User: What surface of the target does this 91-residue minibinder cover?

Reply: It covers a mostly helical face of a DUF7344 domain-containing protein from Natrinema salifodinae, where hydrophobic side chains lie among several arginines. The structures and outcomes discussed here are computed, so they are plausible but untested by experiment.

User: The target sequence is: MTNRNVDRGSGVTRANASFEILRDPHRRSVCRYVSRTETPIVTRAELVDYVAERASDAVETDGETDPRVARRRVATQLRHVHLPKLDDFGIVEYDPDRETISVDREALATHLERARGAIADLQDPLSEQ

The starting binder is: SKEKEFDKILEKIKDVIKELKKLKKSGNSSKKEPQKILKKLEKVADKLIEALNKFDLSDTDSIEDFLSFLDKVVAFFPELRKFFAALLKNQ

This is the structural model for those sequences.
Amino acid sequence: MTNRNVDRGSGVTRANASFEILRDPHRRSVCRYVSRTETPIVTRAELVDYVAERASDAVETDGETDPRVARRRVATQLRHVHLPKLDDFGIVEYDPDRETISVDREALATHLERARGAIADLQDPLSEQ
Amino acid sequence: SKEKEFDKILEKIKDVIKELKKLKKSGNSSKKEPQKILKKLEKVADKLIEALNKFDLSDTDSIEDFLSFLDKVVAFFPELRKFFAALLKNQ
Repeated sequence: MTNRNVDRGSGVTRANASFEILRDPHRRSVCRYVSRTETPIVTRAELVDYVAERASDAVETDGETDPRVARRRVATQLRHVHLPKLDDFGIVEYDPDRETISVDREALATHLERARGAIADLQDPLSEQ
Repeated sequence: SKEKEFDKILEKIKDVIKELKKLKKSGNSSKKEPQKILKKLEKVADKLIEALNKFDLSDTDSIEDFLSFLDKVVAFFPELRKFFAALLKNQ
């Protein structure tokens, strides 16, 4: 993504992008974990355990899904989809070779502020006309 | 608490959405019924924004609360967006 096209009158687009990155419940769970950790670096394994546990609690398995299969699905999604997306947005720094994630709390706060702005835009119809 | 306040706001959003769906089905010709529903929507939207502005997103506990709020809002966000667009069209 280049700065030239996105920056010109695209404040709503940036807010929508931040909201879109946070729309996925697994990405929100990653943000929860990293916002509360006392260390600047966490492992992918820690995140997989946390995210899988939250997903299990939210759905409380219907008894038909093997927990090991559900955890492996979360691990695959984090490795190939969610952590790369969060890294691209600058919310985290993901090192797939070391399997570590480092946190930038100011970047996280910035994206949360932008997502809040996307919700606030629902009440401002003049900004869209 | 912020959590309790948000739950009440979400319930009001659900109520307004139900009222609007009933109005859409009836094919109303009166401008007073849509105006009443629009006023309710504006009040709920104002309360939502006011509550959102109370978050201190530099604080870890407030980040957790905001993310929990997003868990609830995401389910309604596409419907709310269409809802606002329909209200602007009927002005």

In the binder's third helix, Glu64 forms salt bridges with target Arg32 and Arg36, and Leu88 rests on target Pro125. Is Glu64Asp/Leu88Lys worth pursuing for binding?

Reply: Yes, it is predicted to bind better, and it becomes the working design. Asp64 keeps both salt bridges, and Lys88 still lies against Pro125. Lysine may suit this edge by combining a hydrocarbon stem with a charged tip, but the contacts don't explain the gain.

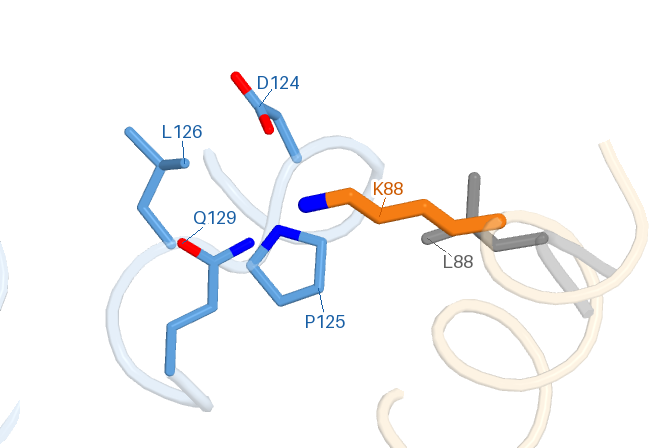
Leu88Lys near target Pro125 and Leu126, with the old side chain gray, the new one orange and target residues blue. In every panel, a dashed line is a polar contact in that particular model; the text counts only contacts that most of the models share.

User: Glu42, in the second helix, shares a backbone hydrogen bond with target Gln123. Loop residue Leu57 touches target Leu112, Glu113 and Arg116, while Phe84, in the third helix, covers target Leu122 and Gln123. Is Glu42Tyr/Leu57Ile/Phe84Asn beneficial, detrimental or neutral?

Reply: Detrimental, the predictions say. Tyr42 lies against Gln123 and Pro125 without the hydrogen bond, Ile57 trades Arg116 for Ala109, and Asn84 only grazes Pro125 and Leu126. Uncovering the hydrophobic Leu122 is one plausible cost.

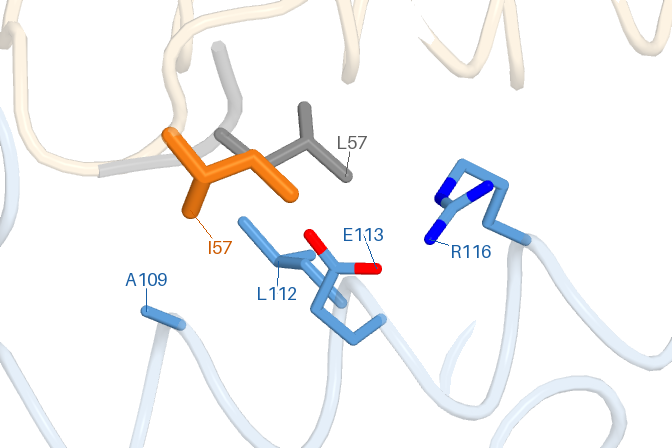
Leu57Ile beside target Ala109, Leu112, Glu113 and Arg116.

User: Asn53, in the second helix, brushes target Arg116, which Leu57 also contacts. How does Asn53Lys/Leu57Phe affect affinity?

Reply: Predicted affinity increases, and both substitutions join the working design. Lys53 remains peripheral, while Phe57 reaches target Ala109 and keeps Leu112, Glu113 and Arg116. The ring probably spans this patch more fully than leucine or isoleucine, though it isn't tested alone.

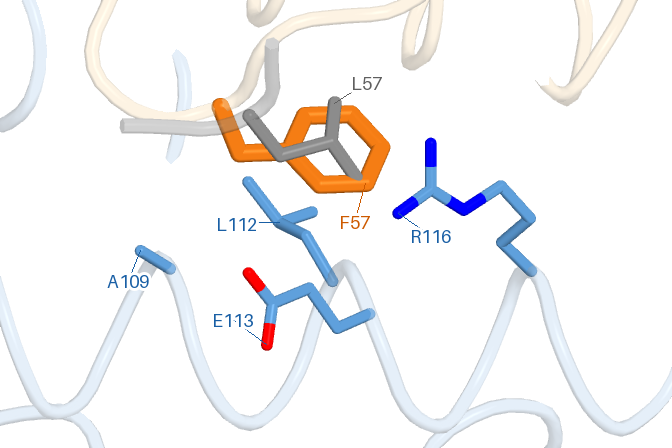
Leu57Phe among target Ala109, Leu112, Glu113 and Arg116.

User: Glu42 now only skims target Gln123, and third-helix Arg81 leans on target Leu122. Does Glu42Gln/Arg81Leu help, hurt or do neither?

Reply: It comes out neutral in the model and is not kept. Gln42 has no steady partner, Leu81 hardly reaches Leu122, and binder Phe69 loses target Ile119. These contacts appear to contribute little here.

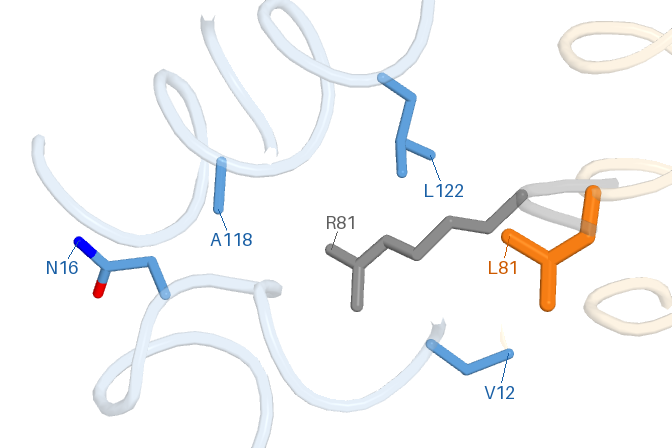
Arg81Leu near target Asn16 and Leu122.

User: Second-helix Leu48 grazes target Ile119, and Phe84 sits on target Leu122 and Gln123. Is Leu48Tyr/Phe84Glu worth pursuing?

Reply: No, it is expected to bind worse. Tyr48 reaches Gln123, but Glu84 puts a negative charge near target Glu128. Binder Leu52 gains a contact, while Ile49, Leu80 and Lys88 lose some. Repulsion and lost hydrophobic cover could both contribute.

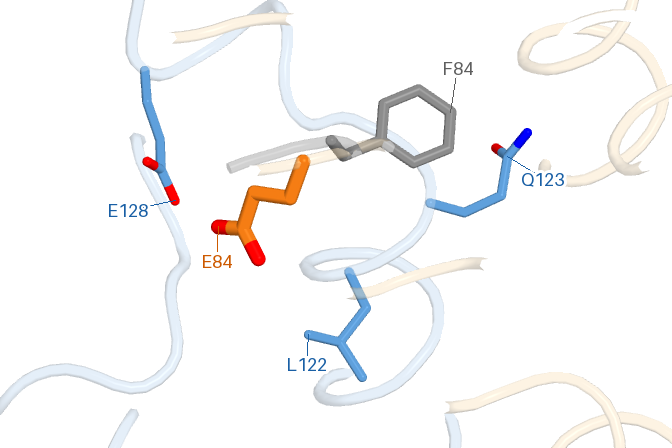
Phe84Glu with target Leu122, Gln123 and Glu128.

User: In the third helix, Ser68 lightly touches target Arg32, and Asp71 forms salt bridges with target Arg28 and Arg32. Which label fits Ser68Ala/Asp71Asn?

Reply: Neutral, by prediction, so the working design stands. Ala68 makes no lasting contact, while Asn71 lies against Arg28 and hydrogen-bonds to it. The charge at 71 seems dispensable, perhaps because water competes for surface salt bridges.

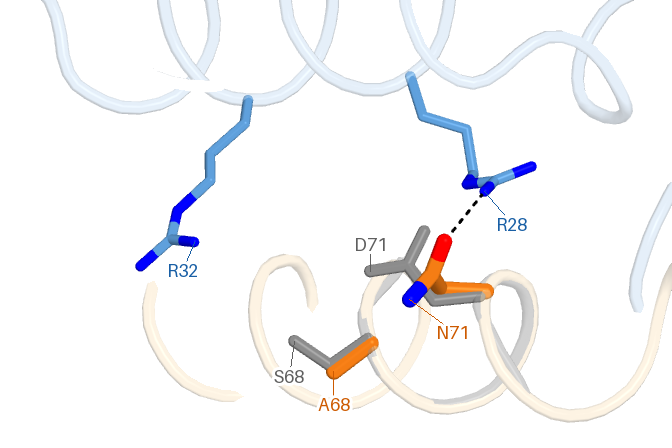
Asp71Asn and Ser68Ala beside target Arg28 and Arg32.

User: Second-helix Ala45 touches target Gln123, loop residue Phe55 has a backbone hydrogen bond with target Arg116, and third-helix Ile63 contacts target Ser35 and Leu112. What does Ala45Gly/Phe55Trp/Ile63Leu do to affinity?

Reply: Computed affinity decreases. Gly45 scarcely meets Gln123, Trp55 keeps the hydrogen bond, and Leu63 trades Ser35 for Ala109. Binder Leu67 gains a backbone hydrogen bond with Arg32, but Phe66 loses Ile119. Glycine may loosen the helix, or leucine's different branching may fit less well.

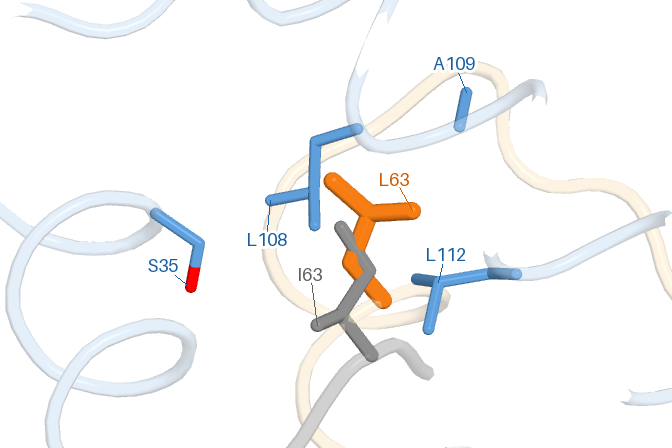
Ile63Leu near target Ser35, Ala109 and Leu112.

User: Second-helix Asp46 hydrogen-bonds to target Gln123, third-helix Leu70 nestles against target Leu22 and Arg28, and Phe84 covers target Leu122. How would you rate Asp46Lys/Leu70Lys/Phe84Asn?

Reply: It hurts badly in the predictions, which give no reliable bound arrangement and thus no contacts to inspect. Lys70 would bring a positive charge into a hydrophobic spot beside an arginine, a likely penalty, but the other substitutions remove contacts too.

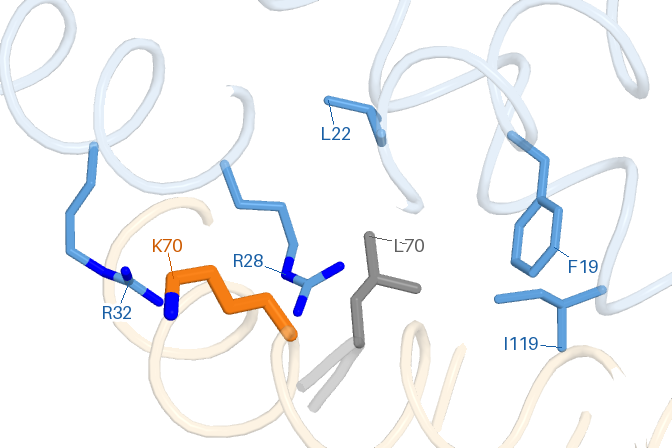
Leu70Lys overlaid on the working design's pose, near target Phe19, Leu22 and Arg28.

User: Early in the third helix, Thr60 hydrogen-bonds to target Ser35's backbone and touches Arg36, while Asp64 pairs with target Arg32 and Arg36. Is Thr60Ile/Asp64Glu worth pursuing?

Reply: Not for binding, which is predicted to stay about the same. Ile60 keeps Arg36 without the hydrogen bond, and Glu64 keeps both salt bridges. Either acid seems to serve at 64.

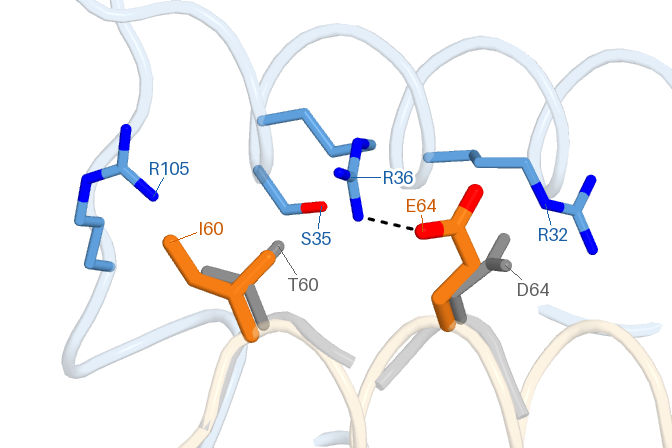
Thr60Ile and Asp64Glu beside target Arg32, Ser35 and Arg36.

User: Arg81 and Phe84 both lie on target Leu122. What label does Arg81Phe/Phe84Tyr get?

Reply: Detrimental, according to the model. Phe81 holds Leu122, but Tyr84 moves to target Leu126. Binder Asp71 gains a salt bridge with target Arg54, while Asp64, Phe69 and Lys88 lose packing. The new ring at 81 or the added hydroxyl at 84 may shift the helix.

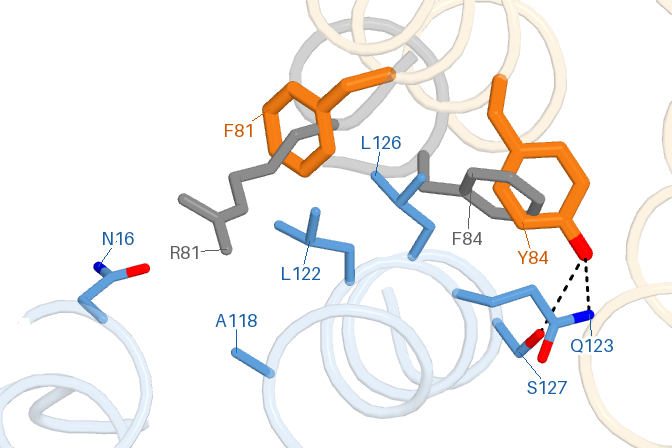
Arg81Phe and Phe84Tyr near target Leu122, Gln123 and Leu126.

User: Lys53 skims target Arg116, and Asp64 bridges target Arg32 and Arg36. What is the effect of Lys53Arg/Asp64Leu on affinity?

Reply: Predicted affinity falls sharply, and the binder sits differently. Arg53 finds no steady partner, and Leu64 lies against Arg28 and Arg32 with no salt bridges. Since aspartate and glutamate both work there, the negative charge probably helps position the helix.

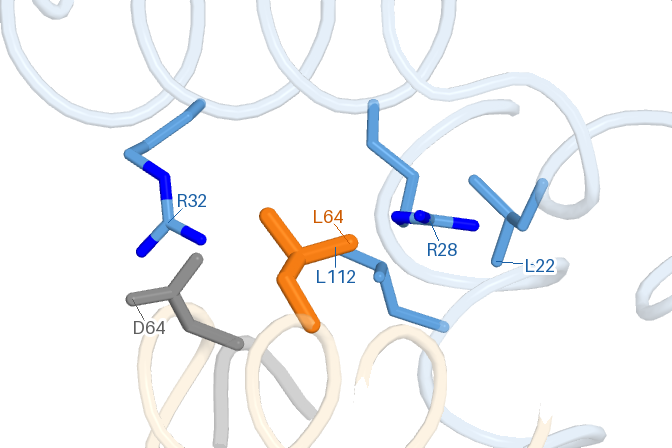
Asp64Leu with the two binders superimposed, near target Arg28 and Arg32.

User: Ala45 touches target Gln123, third-helix Phe69 contacts target Ile119, and Asp71 pairs with target Arg28 and Arg32. Does Ala45Val/Phe69Gln/Asp71Ala help or hurt?

Reply: It helps in the predictions, and all three substitutions enter the working design. Val45 grazes Leu122 and Gln123, Gln69 has no stable contact, and Ala71 just brushes Arg28. Binder Leu67 gains Leu112 and Val73 gains Ile119, while Phe66 and Leu70 lose some packing. The helix may settle better, but the contacts offer no clear explanation.

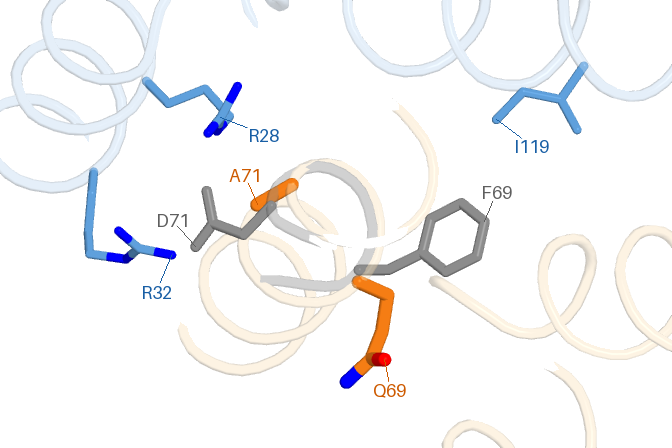
Asp71Ala and Phe69Gln with target Arg28, Arg32 and Ile119.

User: Thr60 meets target Ser35 and Arg36, third-helix Phe77 sits among target Phe19, Ile119 and Leu122, and Phe84 also covers Leu122. Is Thr60Asp/Phe77Asn/Phe84Leu worth pursuing?

Reply: No, it is predicted to bind far worse, with no dependable placement on the target. A small polar asparagine would poorly fill the hydrophobic site at 77. That is a likely cause, though not an isolated one.

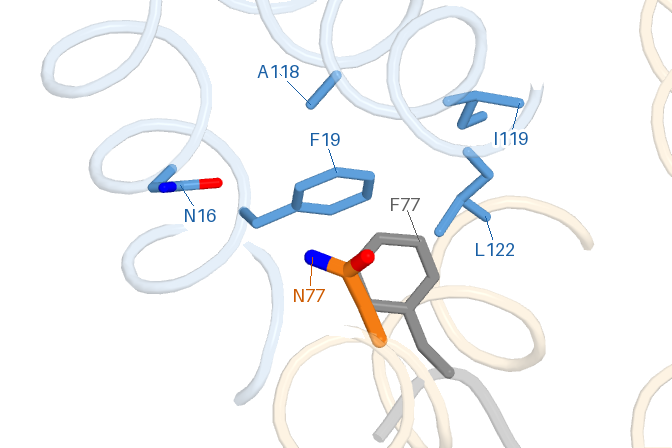
Phe77Asn near target Phe19, Ile119 and Leu122.

User: Glu42 again shares a backbone hydrogen bond with target Gln123. Second-helix Ile49 contacts target Ile119, Ala120 and Gln123, and Ile63 touches target Ser35 and Leu112. How would you label Glu42Asn/Ile49Phe/Ile63Leu?

Reply: Strongly detrimental, as modelled. Asn42 only skims Gln123, and Phe49 keeps Ala120 but trades Ile119 and Gln123 for Arg116. Leu63 keeps its partners. Binder Thr60 loses its hydrogen bond, while Phe84 and Lys88 pick up Pro125. A ring at 49 may be too bulky against the target helix.

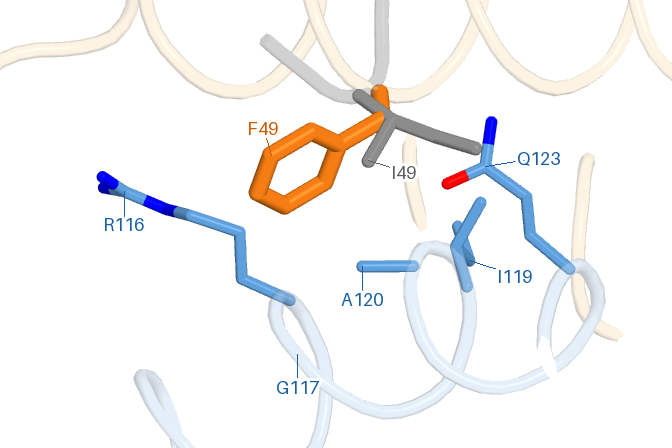
Ile49Phe beside target Arg116, Ile119, Ala120 and Gln123.

User: Glu42 has that bond with target Gln123, and Arg81 now hydrogen-bonds to target Asn16 besides touching Leu122. How does Glu42Arg/Arg81Ile affect affinity?

Reply: Expected affinity decreases. Arg42 still hydrogen-bonds to Gln123, but Ile81 leaves both partners for target Val12. Binder Lys88 gains Pro125, and Leu67 loses Leu112. Leucine at 81 is tolerated in an earlier mutant, so isoleucine's poorer fit in helices, or the charge reversal at 42, may be responsible.

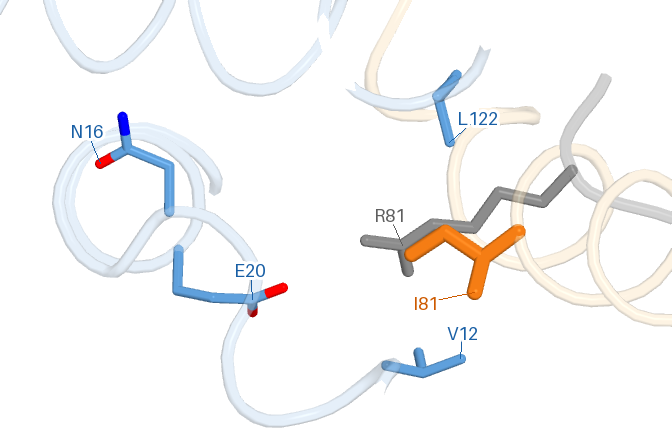
Arg81Ile near target Val12, Asn16 and Leu122.

User: Leu48 grazes target Ile119, and third-helix Leu67 nestles among target Arg28, Cys31, Arg32 and Leu112. How does Leu48Ser/Leu67Ala rate?

Reply: It hurts severely in the model, and no trustworthy complex emerges. Alanine probably leaves a cavity where Leu67 spans two target helices, and Ser48 could also weaken the binder's own fold.

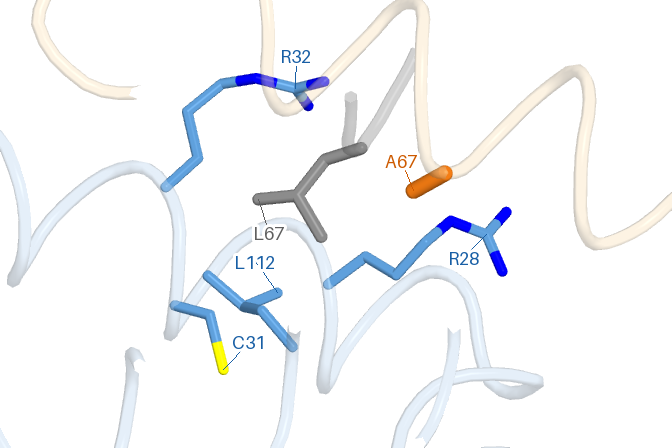
Leu67Ala overlaid on the working design's pose, among target Arg28, Cys31, Arg32 and Leu112.

User: Which design comes out best?

Reply: The working design carrying Ala45Val/Asn53Lys/Leu57Phe/Glu64Asp/Phe69Gln/Asp71Ala/Leu88Lys. It is predicted to bind far better than the start, with a confidently modelled interface.

Its sequence is: SKEKEFDKILEKIKDVIKELKKLKKSGNSSKKEPQKILKKLEKVVDKLIEALKKFDFSDTDSIDDFLSQLAKVVAFFPELRKFFAALKKNQ

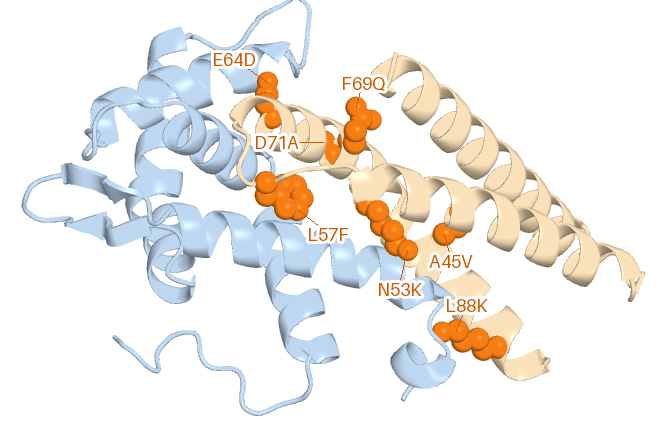
The final complex, with the target pale blue, the binder pale orange and side chains that differ from the start as orange spheres.

User: What does this target want from a binder?

Reply: The predictions favor a hydrophobic stripe along the binder's third helix: Ile63 and Phe66 on target Leu112, Leu67 by Cys31, Leu70 on Phe19 and Leu22, Phe77 among Phe19, Ile119 and Leu122, and Phe84 on Leu122. Beside it, they favor aliphatic Ile49 and Leu52 against target Ile119, and an aromatic ring at 57 spanning Ala109 to Arg116.

Among polar contacts, they favor an acid at binder position 64 for target Arg32 and Arg36, while 71 needs no charge. At the edge, binder Lys88 hydrogen-bonds to target Ser127 and the backbone of Leu122.

They argue against shrinking the stripe's side chains or making them polar, adding bulk at 49, removing the acid at 64, or placing an acid at 84 near target Glu128. Every mutant combines substitutions, so each preference for a single position remains an inference.